Scientist: The target is the bacterial circadian clock protein KaiB: MSGSLNDRRPLNSDSWETEDVPPSLVLRLFVTGMTPRSLRAIAQITAICKETLQGTHQLEIIDIYQHPGLASENQIIASPTLLKVSPPPTVRLVGELSDRAGVLRSLGVSERD

The starting design is a 65-residue minibinder: PNEIFGIERDPEGRPFYVLRDEDGNVLSRAPAKETRNSLTFTDRDEDGNILIIIRILLPPPELLQ

Folding the sequences together gives this model.
Amino acid sequence: MSGSLNDRRPLNSDSWETEDVPPSLVLRLFVTGMTPRSLRAIAQITAICKETLQGTHQLEIIDIYQHPGLASENQIIASPTLLKVSPPPTVRLVGELSDRAGVLRSLGVSERD
Amino acid sequence: PNEIFGIERDPEGRPFYVLRDEDGNVLSRAPAKETRNSLTFTDRDEDGNILIIIRILLPPPELLQ
Repeated sequence: MSGSLNDRRPLNSDSWETEDVPPSLVLRLFVTGMTPRSLRAIAQITAICKETLQGTHQLEIIDIYQHPGLASENQIIASPTLLKVSPPPTVRLVGELSDRAGVLRSLGVSERD
Repeated sequence: PNEIFGIERDPEGRPFYVLRDEDGNVLSRAPAKETRNSLTFTDRDEDGNILIIIRILLPPPELLQ
């Protein structure tokens, strides 16, 4: 009888040790139309992710006019709205993305280290 | 910098991610991957490491009629 499957592996706790493992963020940005303001908001979030966060991040852009069901399912009542889908906890930022420090604080990430 | 994100297509219809300054100068340009439901592009650092993957949801083709 082969019951030799090894389940004695220690739990991987590397995520707690040094904060050197960069988080992977999954973000959704809800906009109303691909207006210059919406395009600028996309560039702002992209720059924040590229300049201040480590790791690979995903940003999904959703136009509320083209996807009203997705906006309703996510309880989006204003635009622009940035939603952190992953990792928990879920975070919702309505309106202002120009306050870089506020955005980073809300996302729960450090600018450096 | 006050950068402006845009999507442009070549004469064959291939989509490109384009980042411009206020004066219209191209700061960055890269091909996007187009699927039925989305445009996806990958932004990288100078060493080629992936920094962010951006996906823009497109309307379903039936709604474009």

Where do they meet?

Colleague: The binder's fifth strand pairs with a target strand through backbone hydrogen bonds to His57, Leu59 and Ile61. Binder side chains also cover the target's helical surface from Leu39 to Lys50. All structures and outcomes here are computed, with no experimental confirmation.

Scientist: Binder Ile4 grazes target Arg40, and binder Ile54 rests on target Thr46 and Leu59. Would Ile4→Tyr/Ile54→Pro be preferred over the start?

Colleague: No, the start is predicted to bind far better and remains the baseline. The candidate has no reliable placement; proline may distort the pairing strand, though the edits aren't separated.

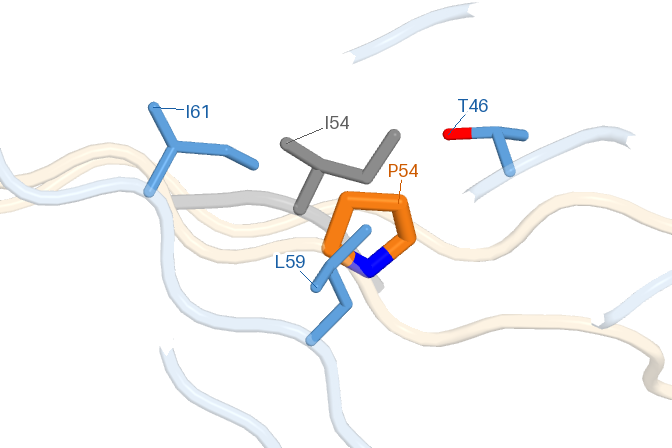
Ile54→Pro near target Thr46, Leu59 and Ile61, with the old side chain gray, the new orange and target residues blue. These views use one predicted model apiece and draw its polar contacts as dashes; only those that persist from model to model count as bonds in the text.

Scientist: Binder Glu3 skims target Arg40 and Ala43, while binder Pro59 meets target Gln66. Does Glu3→Ile/Pro59→Asn improve or spoil binding?

Colleague: Seemingly neither, in the prediction. Ile3 settles against target Ala43, but Asn59 only brushes target Gln66 and His67, so gain and loss may cancel.

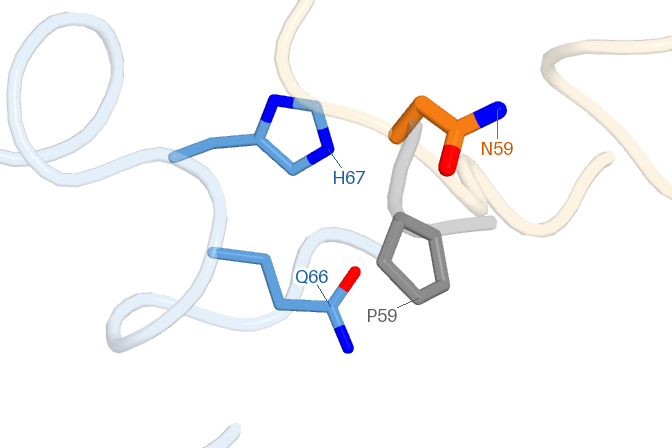
Pro59→Asn near target Gln66 and His67, with the old binder laid onto the new pose.

Scientist: Binder Ile52 nestles among target Thr46, Cys49, Lys50 and His57; binder Arg55 salt-bridges target Glu60. How does Ile52→Trp/Arg55→Val alter the interaction?

Colleague: The predicted interaction is diminished, and the pose becomes uncertain. Tryptophan may be too bulky, and valine cannot keep the salt bridge.

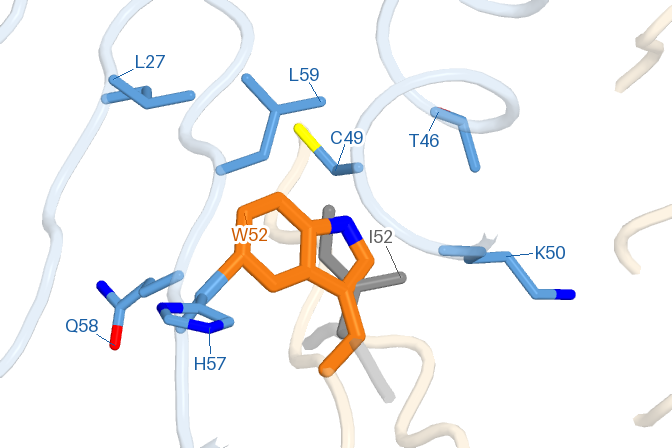
Ile52→Trp near target Thr46, Cys49, Lys50 and His57.

Scientist: Binder Pro1 has no steady contact, and Glu3 only glancing ones. Which way does binding move with Pro1→Ser/Glu3→Met?

Colleague: Upward, as modelled, making this the baseline. Ser1 stays unengaged, Met3 reaches target Ala47, and binder Phe5 adds target Ala43. Flexible, nonpolar methionine plausibly suits this alanine patch, though its effect isn't isolated.

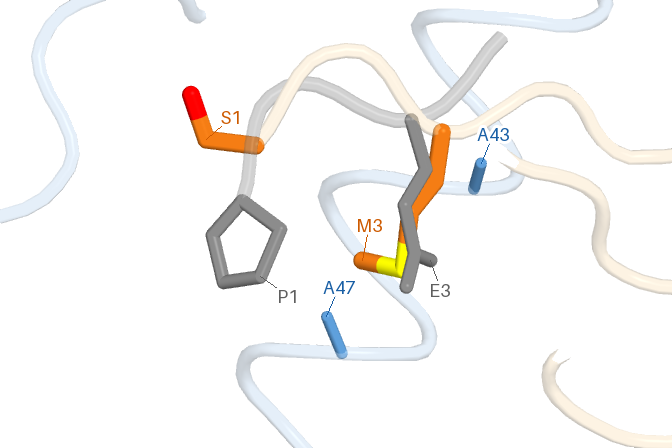
Pro1→Ser/Glu3→Met with target Ala43 and Ala47.

Scientist: Binder Ile4 brushes target Leu39 and Ala43. Is binding worse or better with Ile4→Leu?

Colleague: Neither; predicted binding is about unchanged, so isoleucine stays. Leucine lies against target Leu39 and Arg40 without evident benefit.

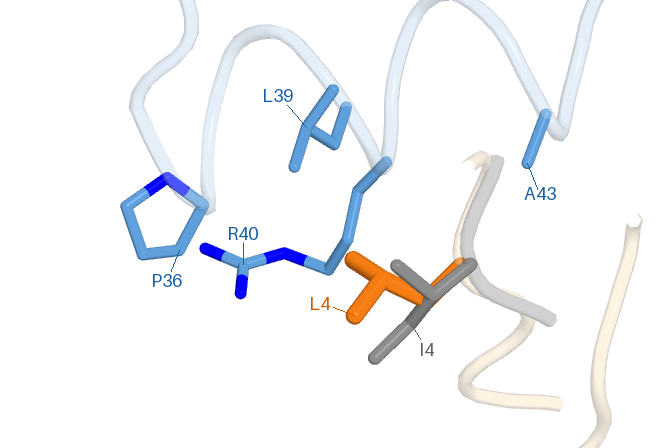
Ile4→Leu near target Leu39, Arg40 and Ala43.

Scientist: Binder Ile50 touches and hydrogen-bonds to target Thr56, and binder Ile54 touches target Thr46. Would Ile50→Val/Ile54→Pro be preferred?

Colleague: No, the baseline is expected to bind far better. Again no trustworthy pose emerges with Pro54, which lacks a backbone amide hydrogen and probably disturbs the strand.

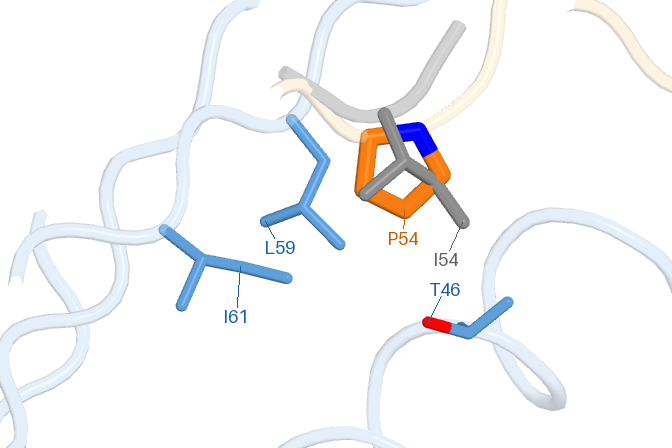
Ile54→Pro beside target Thr46, Leu59 and Ile61.

Scientist: Binder Leu19 contacts target Ala43, and binder Ile52 spans target Thr46, Cys49, Lys50 and His57. Does Leu19→Gln/Ile52→Val help or spoil binding?

Colleague: It spoils predicted binding badly. Gln19 scarcely reaches target Ala43 and Thr46, while Val52 keeps only target Cys49 and His57. Both edits plausibly thin the nonpolar cover over the helix.

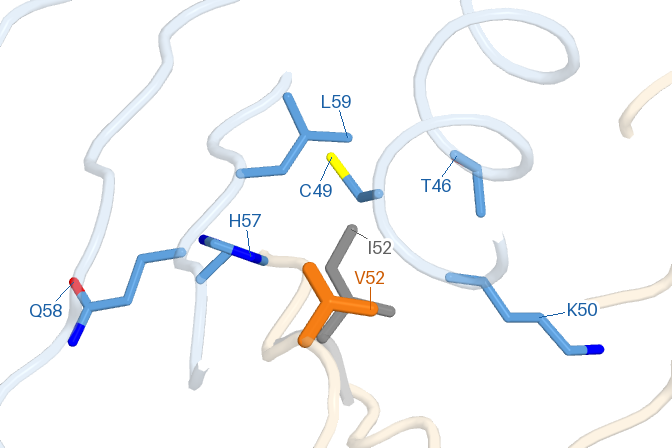
Ile52→Val among target Thr46, Cys49, Lys50 and His57.

Scientist: Binder Ile54 leans on target Thr46. How does Ile54→His alone alter the interaction?

Colleague: The computed interaction is greatly diminished. Histidine hydrogen-bonds to target Thr46 and also touches target Leu59 and Ile61, so these contacts don't explain it. Burying a polar ring may cost more than the bond repays.

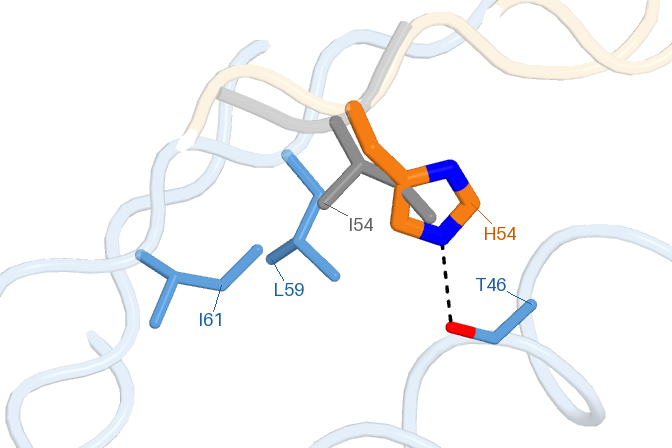
Ile54→His near target Thr46, Leu59 and Ile61.

Scientist: Binder Ile53 touches target Trp16 and pairs with target His57 and Leu59; binder Pro59 meets target Gln66. Which direction does Ile53→Ser/Pro59→Gln take binding?

Colleague: Downward, by prediction. Ser53 retains those contacts, but Gln59 merely skims target Gln66 and His67. That looser contact, or serine's lower preference for strands, could be responsible.

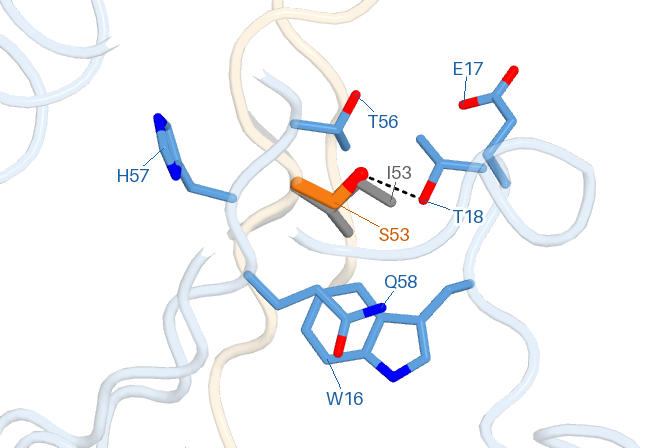
Ile53→Ser near target Trp16, His57 and Gln58.

Scientist: Binder Leu57 touches target Glu60, Ile62 and His67, and shares a backbone bond with target Ile61. Is Leu57→Pro worse or better?

Colleague: Better in predicted binding, and it joins the baseline. Proline gives up target Ile61 and Ile62, keeps Glu60 and His67, and gains a backbone hydrogen bond to the latter. Near the strand's end, its rigidity may hold a useful shape.

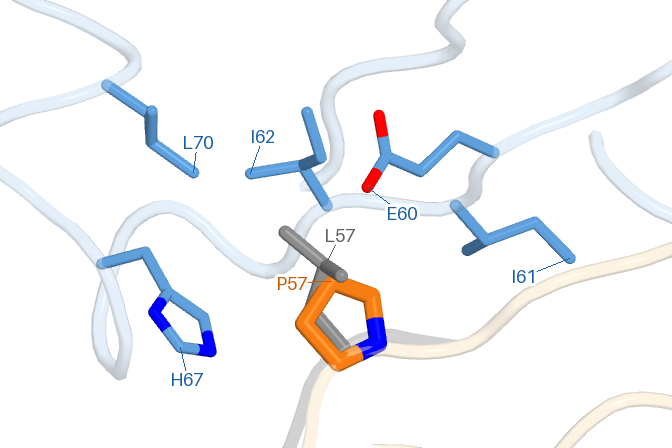
Leu57→Pro near target Glu60, Ile61, Ile62 and His67.

Scientist: Binder Phe5 covers target Leu39, Ile42, Ala43 and Ile61; binder Ile54 now touches target Thr46 and Ile61. Would Phe5→Ile/Ile54→Ser be preferred?

Colleague: No, the baseline's modelled binding is far better. The candidate cannot be placed with confidence, perhaps because two central nonpolar side chains shrink together.

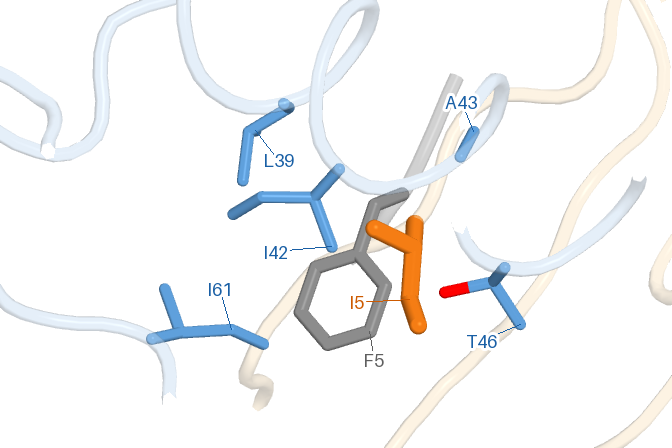
Phe5→Ile near target Leu39, Ile42, Ala43 and Ile61.

Scientist: With binder Phe5 on that patch and binder Pro57 against target Glu60 and His67, does Phe5→Leu/Pro57→Gly improve or spoil binding?

Colleague: It is predicted to spoil it severely, leaving no dependable pose. Leucine may cover too little, and glycine may loosen the strand's end.

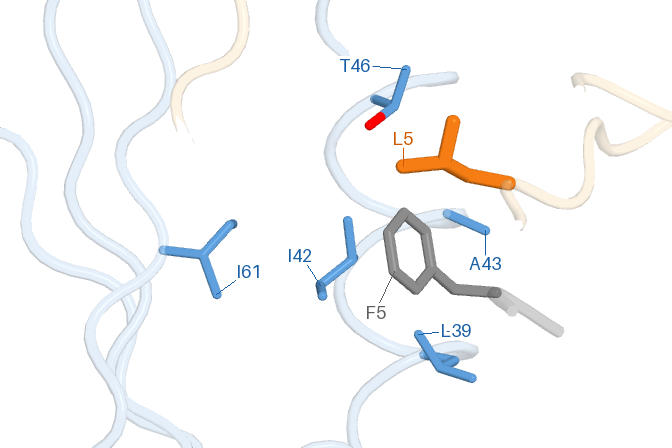
Phe5→Leu near target Leu39, Ile42, Ala43 and Ile61.

Scientist: Binder Ser1 has no stable partner, while binder Ile52 contacts target Thr46, Cys49, Lys50 and Leu59. What does Ser1→Pro/Ile52→Gly do to the interaction?

Colleague: It weakens the modelled interaction. Gly52 only grazes target His57, and the missing side chain probably leaves a gap that new contacts nearby cannot offset.

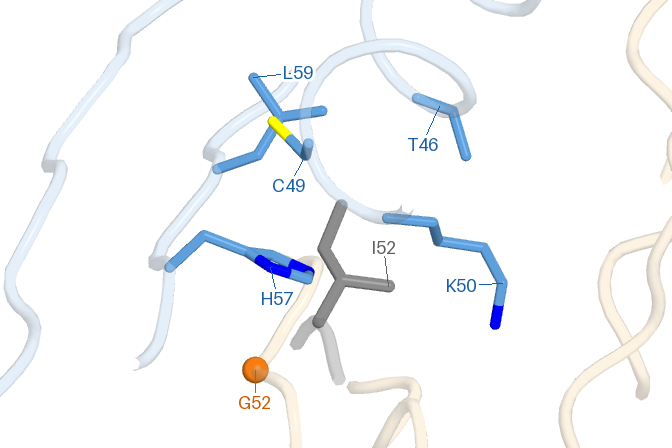
Ile52→Gly near target Thr46, Cys49, Lys50 and His57.

Scientist: Binder Leu19 now sits on target Ala43 and Thr46; binder Ser38 makes no lasting contact. Which way does binding go with Leu19→Ile/Ser38→Ala?

Colleague: Upward in the prediction, so both edits enter the baseline. Their own contacts are unchanged and don't explain it, though binder Ile52 regains target His57. Isoleucine's branching may favor the second strand's shape, but either edit could matter.

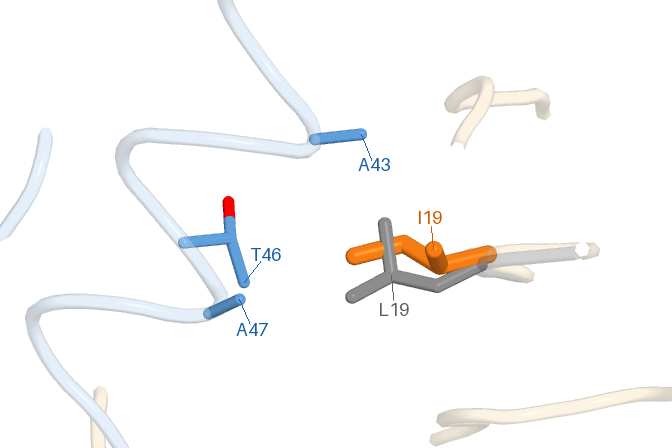
Leu19→Ile near target Ala43, Thr46 and Ala47.

Scientist: Binder Asp10 has no steady target partner; binder Arg55 pairs with target Leu59 and Ile61 and salt-bridges target Glu60. Is Asp10→Glu/Arg55→His worse or better?

Colleague: Neither, as computed, so the baseline stands. His55 keeps the backbone bonds and still touches target Glu60, suggesting the salt bridge is dispensable.

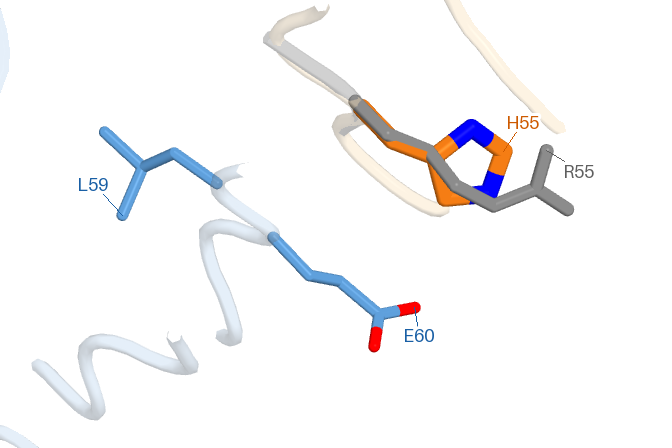
Arg55→His beside target Leu59 and Glu60.

Scientist: Binder Asp43 and Arg55 form salt bridges with target Lys50 and Glu60, respectively. Would Asp43→Thr/Arg55→Ala be preferred?

Colleague: No, predicted binding strongly favors the baseline, and the candidate's placement is unresolved. Neither bridge can form, and alanine offers little packing surface; the combined loss may be too much.

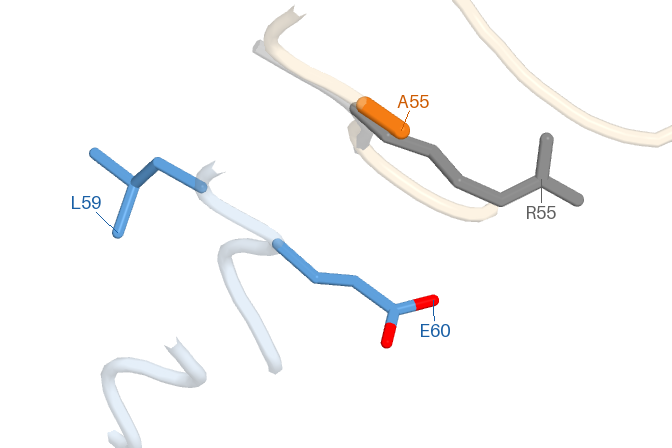
Arg55→Ala near target Leu59 and Glu60, with the variant laid onto the earlier design's pose.

Scientist: Binder Phe5 covers target Leu39, Ile42 and Ala43, with a backbone bond to that leucine. Does Phe5→Val improve or spoil binding?

Colleague: It greatly spoils expected binding. Valine keeps those partners, but the pose shifts and binder Ile54 loses target Thr46. The large ring probably helps set how the binder sits.

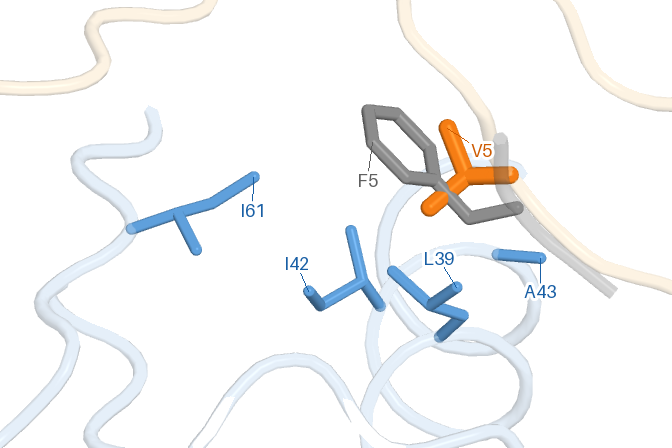
Phe5→Val near target Leu39, Ile42, Ala43 and Ile61.

Scientist: Which design is best overall?

Colleague: The one carrying Pro1→Ser/Glu3→Met/Leu19→Ile/Ser38→Ala/Leu57→Pro, with a confidently modelled interface and far better predicted binding than the start: SNMIFGIERDPEGRPFYVIRDEDGNVLSRAPAKETRNALTFTDRDEDGNILIIIRIPLPPPELLQ

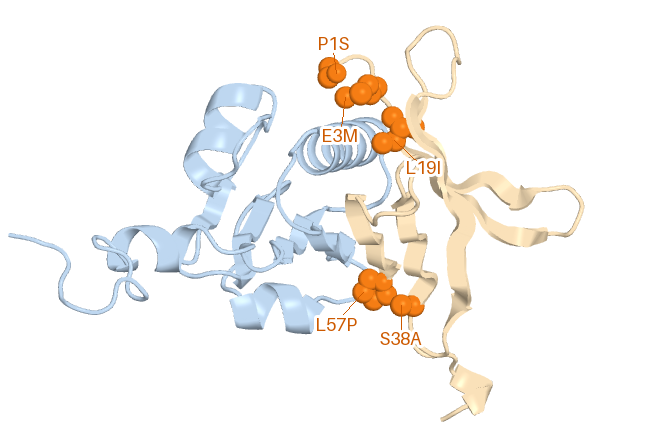
The final complex, with the target pale blue, the binder pale orange and side chains that differ from the start as orange spheres.

Scientist: What does KaiB want from a binder?

Colleague: The predictions favor a strand paired through binder positions 53 and 55, beside closely fitted nonpolar side chains. On the binder, that means a large ring at 5, isoleucine at 52 and 54, and proline at 57, near the strand's end. Binder Met3 and Ile19 cover the target helix, though each arrives with a second edit. Binder Asp43 and Arg55 complement target Lys50 and Glu60, with histidine apparently tolerated at 55.

The predictions disfavor shrinking binder Phe5 or putting histidine at 54. Paired edits also caution against proline or serine at binder position 54, resizing 52, making 19 polar, and removing both salt bridges together.